An acidic, loop-rich surface interspersed with aromatic rings poses a mixed chemical problem: a binder must replace the water around charged groups while also covering nonpolar ones. The target here is a YopX protein domain-containing protein from Bacteroidota, and the binder is a nanobody. Every structure and effect described comes from computational prediction, and none has been checked by experiment.

Target sequence: MKNRYFKKFWNETTGDEVTDSWGNSTYYYETDKNLNVLKQVQIFENKKILKYDEHNFEDQYGFLTDQPLEIEDFDDSEISVIDFYEIWK

Starting nanobody: EVQLVESGGGLVQPGGSLRLSCAASGFTISTAYMGWFRQAPGQEREFVAWINVKRGSAYYSDSAKGRFTISRDNAKNTVYLQMNSLKPEDTGVYFCAKLSYHYRGGHGVASWGQGTQVTVSS

Modelled complex:
């Protein structure tokens, strides 16, 4: 069973008073083979970082994605495990 | 298919209260993240509140804190927004949302309701 890793820039702000001021963001995901999200990092233009996993799955700003990723949104977004863990730590 | 139906909007005087309801069908809310957003005329839709239905933890925009309360009733498969101390600035269409995926403005909305109008009159 092999995990998969993705990186996706989102050119939209969050629609929330606080996190809108942080700018656009880039998401990094670790998923299982069925695209269920196991780890998630969101990095904003102002260098704020939101990290979620099964133990720390939500805070006031967001939560670990609870639906499988849609492959159509991520078909050119796959990255290596090394690239992901450079961000996770 | 997921459907969300908002109700409870209406006309109210400044300082008044309203309770919005969001009846869900096509899924069980008990383990979902659910939210409320609003849209004033000529403005973009903005976040109001969200709740982790399973755990009951709730989160609010700065404009909603202290005045609005999000809650749920799992037996009725329904989420509520209690709005107190209403101001003219709260006027708009209020939308219930099933949250799921954080890749768009707001907290990753998977499904939207059709909205219910709230008017805080002068």
């Amino acid at each position: 069973m092999k995990n998969r890793y993705f990186k996706k820039f989102w050119n939209e702000t969050t629609g929330d008073e606080v996190t809108d001021s942080w700018g656009n963001s880039t998401y990094y995901y670790e998923t299982d083979k069925n695209l269920n999200v196991l780890k998630q990092v969101q990095i904003f233009e102002n260098k704020k970082i939101l990290k979620y996993d099964e133990h720390n799955f939500e805070d006031q700003y967001g939560f670990l994605t609870d639906q499988p990723l849609e492959i159509e949104d991520f078909d050119d977004s796959e990255i290596s495990v090394i690239d992901f863990y450079e961000i996770w730590k | 298919e997921v459907q969300l139906v908002e109700s409870g909007g209406g006309l109210v005087q400044p300082g008044g209260s309203l309770r919005l309801s969001c009846a869900a069908s096509g899924f069980t809310i008990s383990t979902a993240y659910m939210g409320w957003f609003r849209q004033a005329p000529g403005q973009e839709r903005e976040f109001v509140a969200w709740i982790n239905v399973k755990r009951g933890s709730a989160y609010y925009s700065d404009s909603a804190k202290g005045r609005f309360t999000i809650s749920r009733d799992n037996a009725k498969n329904t989420v509520y927004l209690q709005m107190n101390s209403l101001k003219p600035e709260d006027t708009g269409v209020y939308f219930c949302a099933k949250l799921s995926y954080h890749y768009r403005g707001g907290h990753g909305v998977a499904s939207w309701g059709q909205g219910t109008q709230v008017t805080v009159s002068s």

Numbering is sequential along each chain, with no antibody scheme applied. In the starting design, which is the first lead, binder Tyr33 in CDR1 and Asn52, Ser57 and Tyr59 in CDR2 hydrogen-bond to target Glu58, while CDR3 reaches target Tyr27 and Phe63.

The first design, Y33V+Y101I, replaces Tyr33, which also rests on target Phe63, and CDR3 Tyr101, which lies against target Thr65 and Leu69. It scores below the current lead. No reliable pose emerges, possibly because branched aliphatic side chains supply neither a ring nor a hydroxyl.

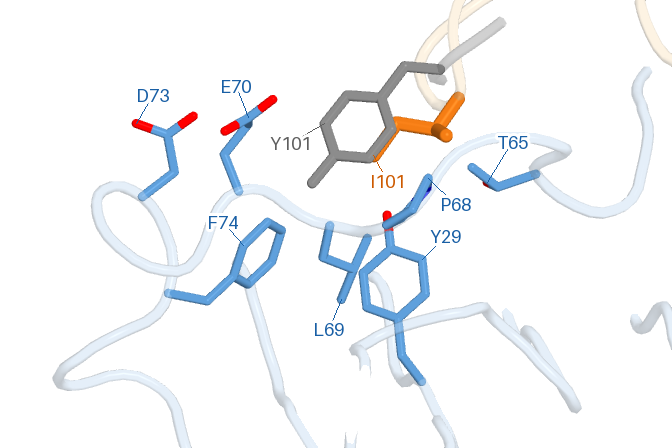
Y101I is shown near target Thr65 and Leu69, with the old side chain gray, the new one orange and target residues blue. Dashes in these pictures mark polar contacts in a single prediction; the text counts only contacts that most of the models share.

Y59H+S100R changes Tyr59, which lines target Glu58, Asp59 and Gln60, and CDR3 Ser100, which grazes target Phe63 and Asp66. Predicted binding is weaker. The binder's placement is uncertain, but histidine may be too short to reproduce the tyrosine's hydrogen bond.

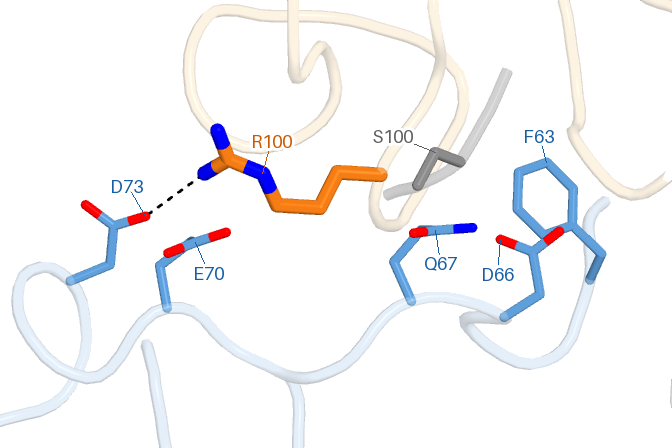
S100R is shown with target Phe63 and Asp66.

Y33L+H107N exchanges the tyrosine spanning target Glu58 and Phe63, along with a CDR3 histidine that brushes target Thr14. The pair is predicted to impair binding. New contacts cannot be assigned, although leucine's side chain necessarily gives up the hydrogen bond.

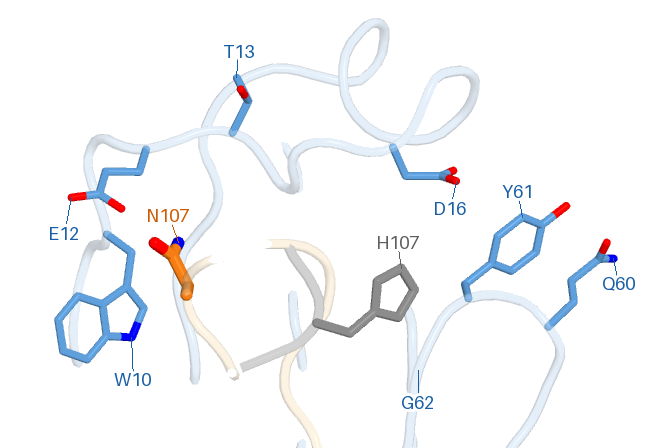
H107N is shown with target Glu12 and Thr13.

Y103F removes the hydroxyl from a CDR3 residue that only just reaches target Tyr27. The swap is predicted to be tolerated, and the current lead stays. Phe103 settles against target Tyr61, Gly62 and Phe63, and binder Tyr101 gains a hydrogen bond to target Asp73, yet these additions bring no evident benefit.

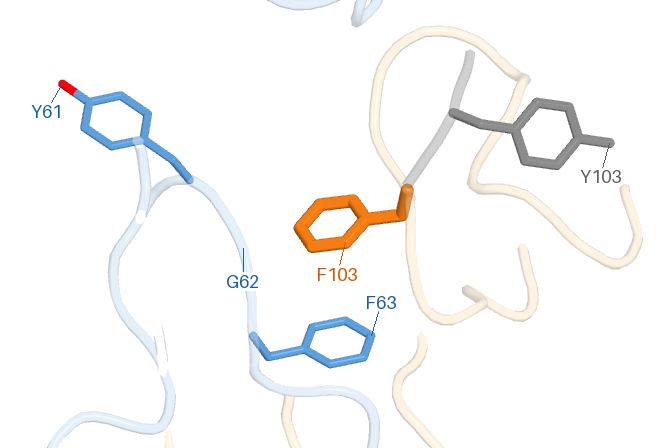
Y103F is shown with target Tyr61, Gly62 and Phe63.

Y33R+Y101S replaces the rings lying on target Phe63 and on target Thr65 and Leu69, respectively. It is expected to reduce affinity, and its pose is unresolved. Arginine could in principle pair with target Glu58, but charge apparently cannot compensate for the two tyrosines.

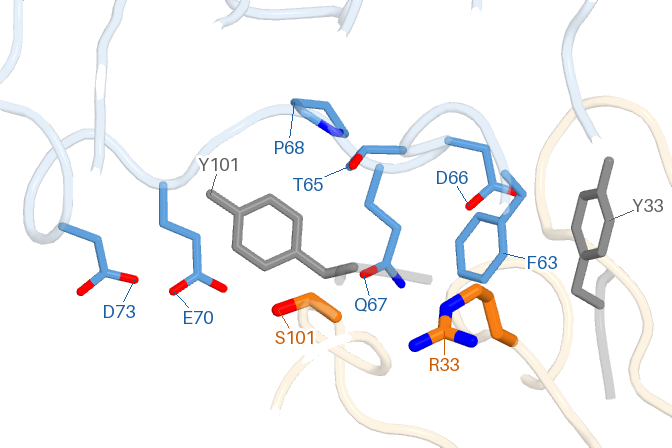
Y33R+Y101S is shown with target Phe63, Thr65 and Asp66.

Y33I+R104H alters the same partner of target Glu58 and Phe63, plus CDR3 Arg104, which has no consistent contact in this lead. The design scores lower and yields no dependable structure. Loss of Tyr33 is the likelier cause, though it is not isolated.

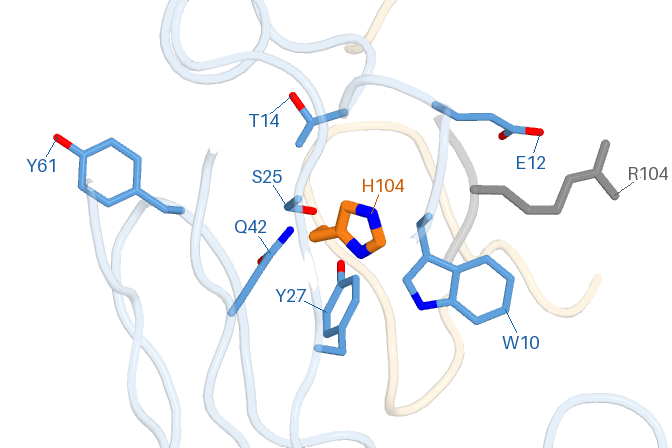
R104H is shown with target Trp10, Tyr27 and Tyr61.

In Y33F+Y59A, both affected tyrosines hydrogen-bond to target Glu58. The combination is predicted to be damaging. Its geometry is unclear, but a ring at binder position 33 seems insufficient once both hydroxyls and the Tyr59 ring are gone.

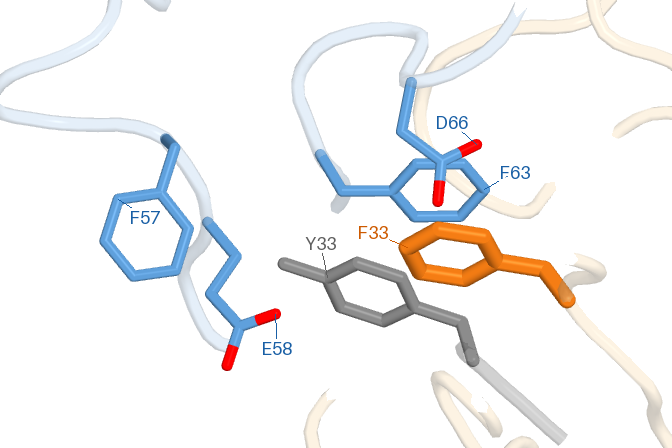
Y33F is shown with target Glu58 and Phe63.

L99R+G105I changes two CDR3 residues: Leu99, which leans on target Phe63, and Gly105, which skims the target loop from Glu12 to Gly15. Predicted binding weakens, with no settled pose. A charge at a nonpolar contact or added bulk beside the loop could be responsible.

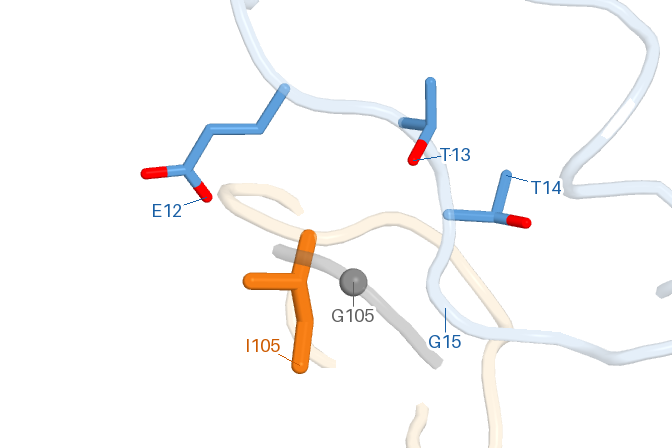
G105I is shown with target Glu12 through Gly15.

Y103M+G106P replaces CDR3 residues in marginal contact with target Tyr27 and Thr14, respectively. It scores above the starting design and becomes the current lead. The binder shifts, bringing Met103 against target Trp10 and Thr14, Pro106 against target Gly15, and Arg104 against target Val18, while framework Phe47 leaves target Asp16. Proline may stiffen the loop while flexible methionine adapts to the surface, but their contributions cannot be separated.

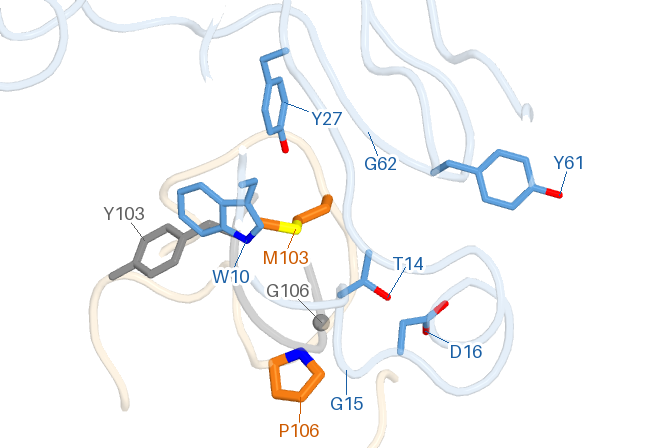
Y103M+G106P is shown with target Trp10, Thr14 and Gly15.

On this background, Y33W+S100Y enlarges Tyr33, now touching target Asp66 as well as Glu58 and Phe63, and Ser100, at the edge of target Phe63. The swaps are predicted to impair binding. No pose is well defined, and the larger rings may crowd this patch.

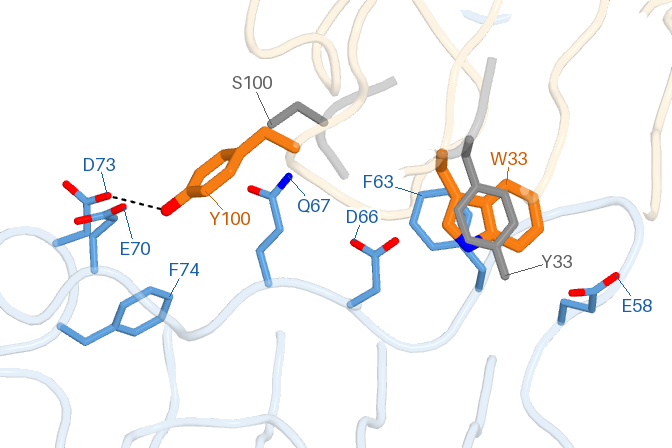
Y33W+S100Y is shown with target Glu58, Phe63 and Asp66.

R55T+S57Y changes CDR2 Arg55, which lies on target Phe57, and Ser57, which bonds to target Glu58. The design scores level with the current lead and is not kept. Thr55 makes no lasting contact and Tyr57 only grazes the glutamate, suggesting that both original interactions are dispensable here.

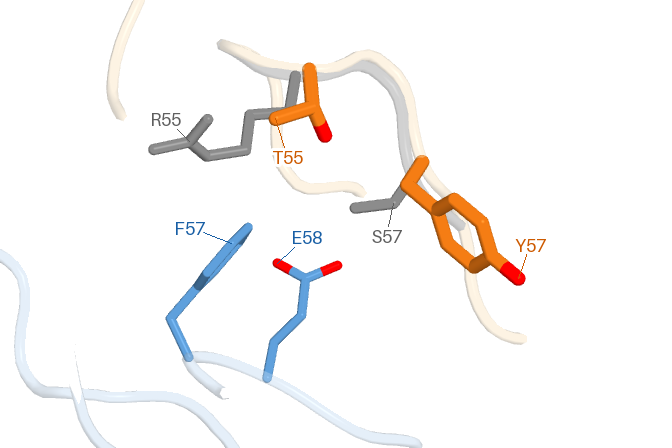
R55T+S57Y is shown with target Phe57 and Glu58.

S57R+G105R puts arginines in place of that serine and of the glycine running lightly along target Thr14 to Asp16. Affinity is expected to fall. The complex is poorly defined, but bulk at binder position 105 may outweigh any attraction to the acidic surface, which would fit the earlier design containing G105I.

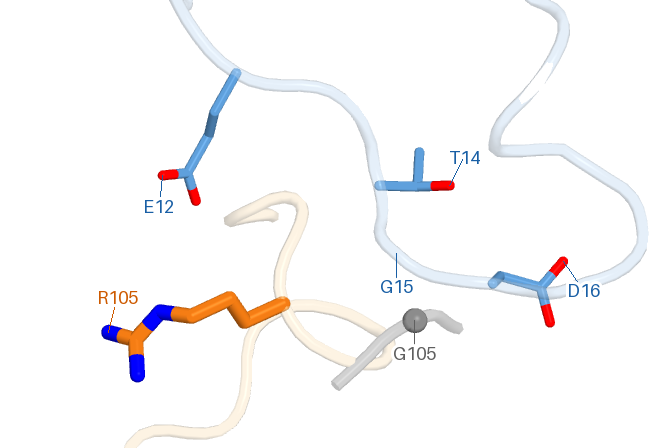
G105R is shown with target Thr14, Gly15 and Asp16.

N52E+Y59K introduces charges at two binder positions that donate hydrogen bonds to target Glu58. It scores far below the current lead, without a trustworthy pose. Glu52 probably sets one carboxylate against another, while lysine lacks the flat face that Tyr59 presents to the target.

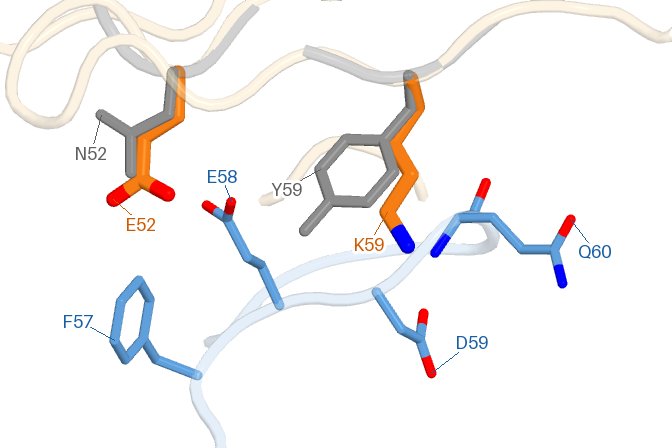
N52E+Y59K is shown with target Glu58, Asp59 and Gln60.

N52K alone replaces the amide bonded to target Glu58 with a positive side chain. Predicted binding is weaker. Although the new contacts are unknown, the result suggests that the fit of a short, neutral donor matters more here than complementary charge.

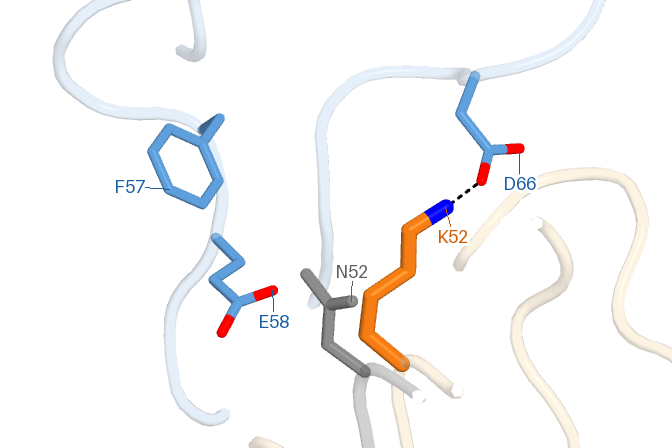
N52K is shown with target Phe57 and Glu58.

S57T+R104S alters the serine bonded to target Glu58 and also Arg104, which in this lead forms a salt bridge with target Asp16, touches Val18 and pairs its backbone with that of Tyr61. The design is predicted to be damaging and cannot be placed reliably. Since binder position 57 accepts tyrosine in an earlier design, losing the arginine is the more plausible cause.

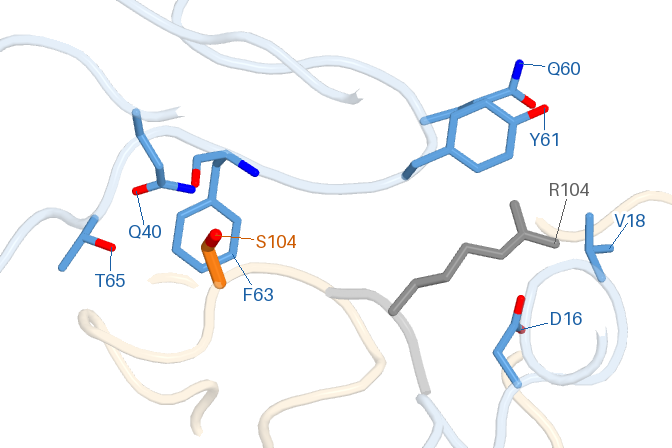
R104S is shown with target Asp16, Val18 and Tyr61.

R104S+H107G shortens the same arginine together with His107, which now covers target Glu12 and Thr14 and bonds to the Thr13 and Thr14 backbone. It is expected to reduce affinity. The binder moves, with Ser104 hydrogen-bonding to target Tyr27 and Gln42 and Gly107 scarcely reaching target Trp10 and Glu12. These contacts apparently do not repay the lost salt bridge and packing.

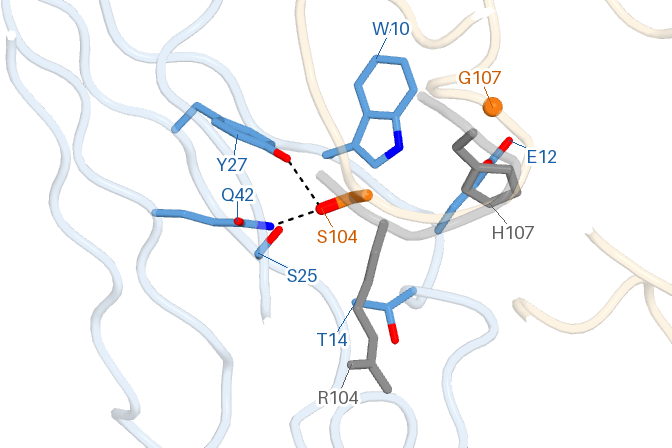
R104S+H107G is shown with target Glu12, Tyr27 and Gln42.

R104H, now on its own, replaces the salt-bridge partner of target Asp16. Predicted binding is essentially unchanged, so the lead keeps arginine. His104 still lies against target Asp16 and Tyr61, and it hydrogen-bonds to target Thr19 and the Tyr61 backbone. A sizeable polar side chain may therefore suffice without a salt bridge.

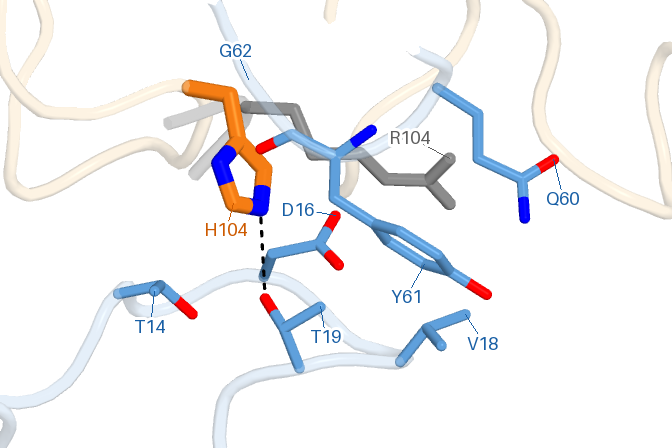
R104H is shown with target Asp16, Thr19 and Tyr61.

W50F+Y101H trims CDR2 Trp50, which covers target Gly62 and Phe63, and Tyr101, now against target Trp10. The pair is predicted to improve binding and is carried forward. Phe50 meets target Gln60, while His101 retains target Trp10 and bonds through its backbone to target Tyr27. Binder Arg104 also gains a bond to the target Gln60 backbone but loses Val18. Smaller rings may ease the fit, though neither swap is tested alone.

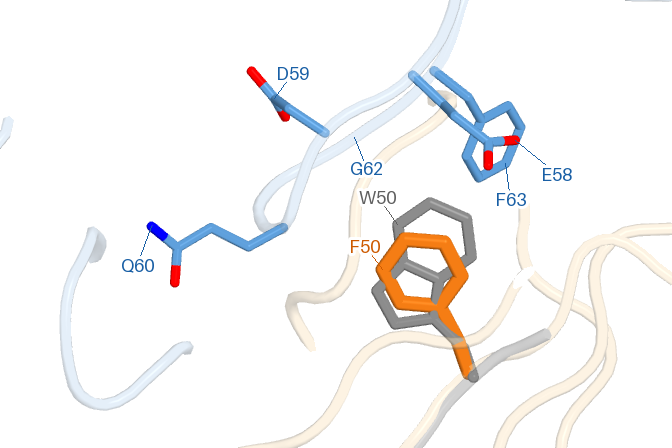
W50F is shown with target Gln60, Gly62 and Phe63.

M103G deletes the side chain nestled against target Trp10, Thr14 and Phe44. The design scores far above the current lead and replaces it. Gly103 merely brushes target Tyr61 to Phe63, but binder His102 now contacts target Trp10 and hydrogen-bonds to Tyr27, giving up a backbone bond to Phe63. Binder His101 trades its Trp10 contact and Tyr27 bond for packing against target Thr65. Glycine may give the loop room and flexibility to reseat, although the contacts alone do not explain so large a gain.

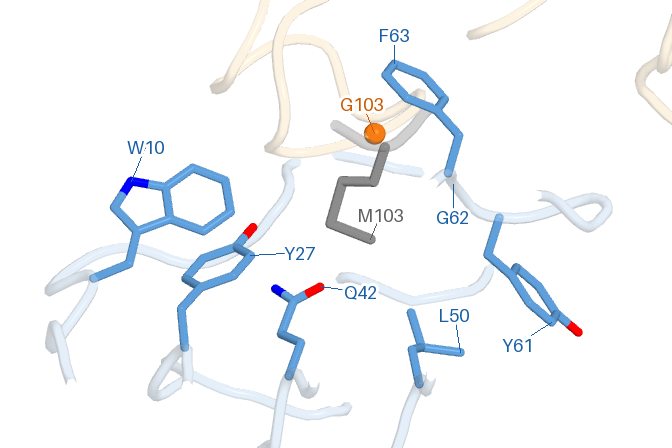
M103G is shown with target Trp10, Tyr27 and Phe63.

The best design overall carries W50F+Y101H+M103G+G106P relative to the residues each swap replaces, with glycine standing where the start has Tyr103. It scores far above the start, and its interface is predicted with confidence.

Final nanobody: EVQLVESGGGLVQPGGSLRLSCAASGFTISTAYMGWFRQAPGQEREFVAFINVKRGSAYYSDSAKGRFTISRDNAKNTVYLQMNSLKPEDTGVYFCAKLSHHGRGPHGVASWGQGTQVTVSS

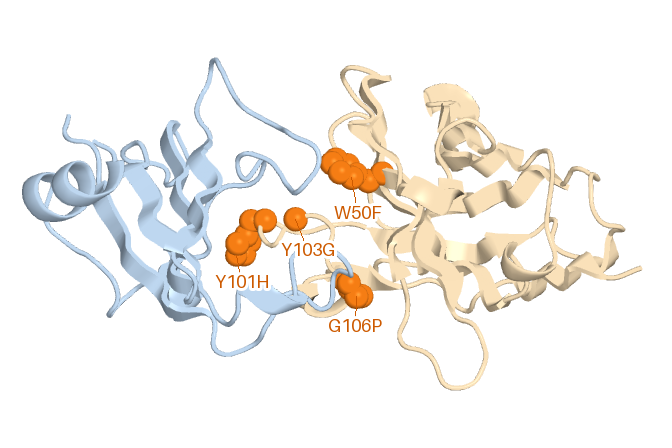
The whole final complex shows the target in pale blue, the binder in pale orange and side chains that differ from the start as orange spheres.

The predictions favor a binder that surrounds target Glu58 with neutral hydrogen-bond donors, particularly Tyr33, Asn52 and Tyr59, and covers target Phe63 with Tyr33 and Leu99. Of these positions, only 52 is tested alone, and neighboring 55 and 57 appear more permissive. Smaller rings at binder positions 50 and 101 are favored as a pair. In CDR3, the preferred arrangement has glycine at 103, His102 against target Trp10 and Tyr27, arginine or histidine at 104 beside target Asp16 and Tyr61, and Pro106 and His107 along the target loop from Glu12 to Asp16. The predictions disfavor charge at binder position 52, as well as combinations that replace Tyr33 or Tyr59, enlarge Gly105 or shorten Arg104 to serine. Despite the site's acidity, they reward well-placed donors and a close-fitting CDR3 over added positive charge.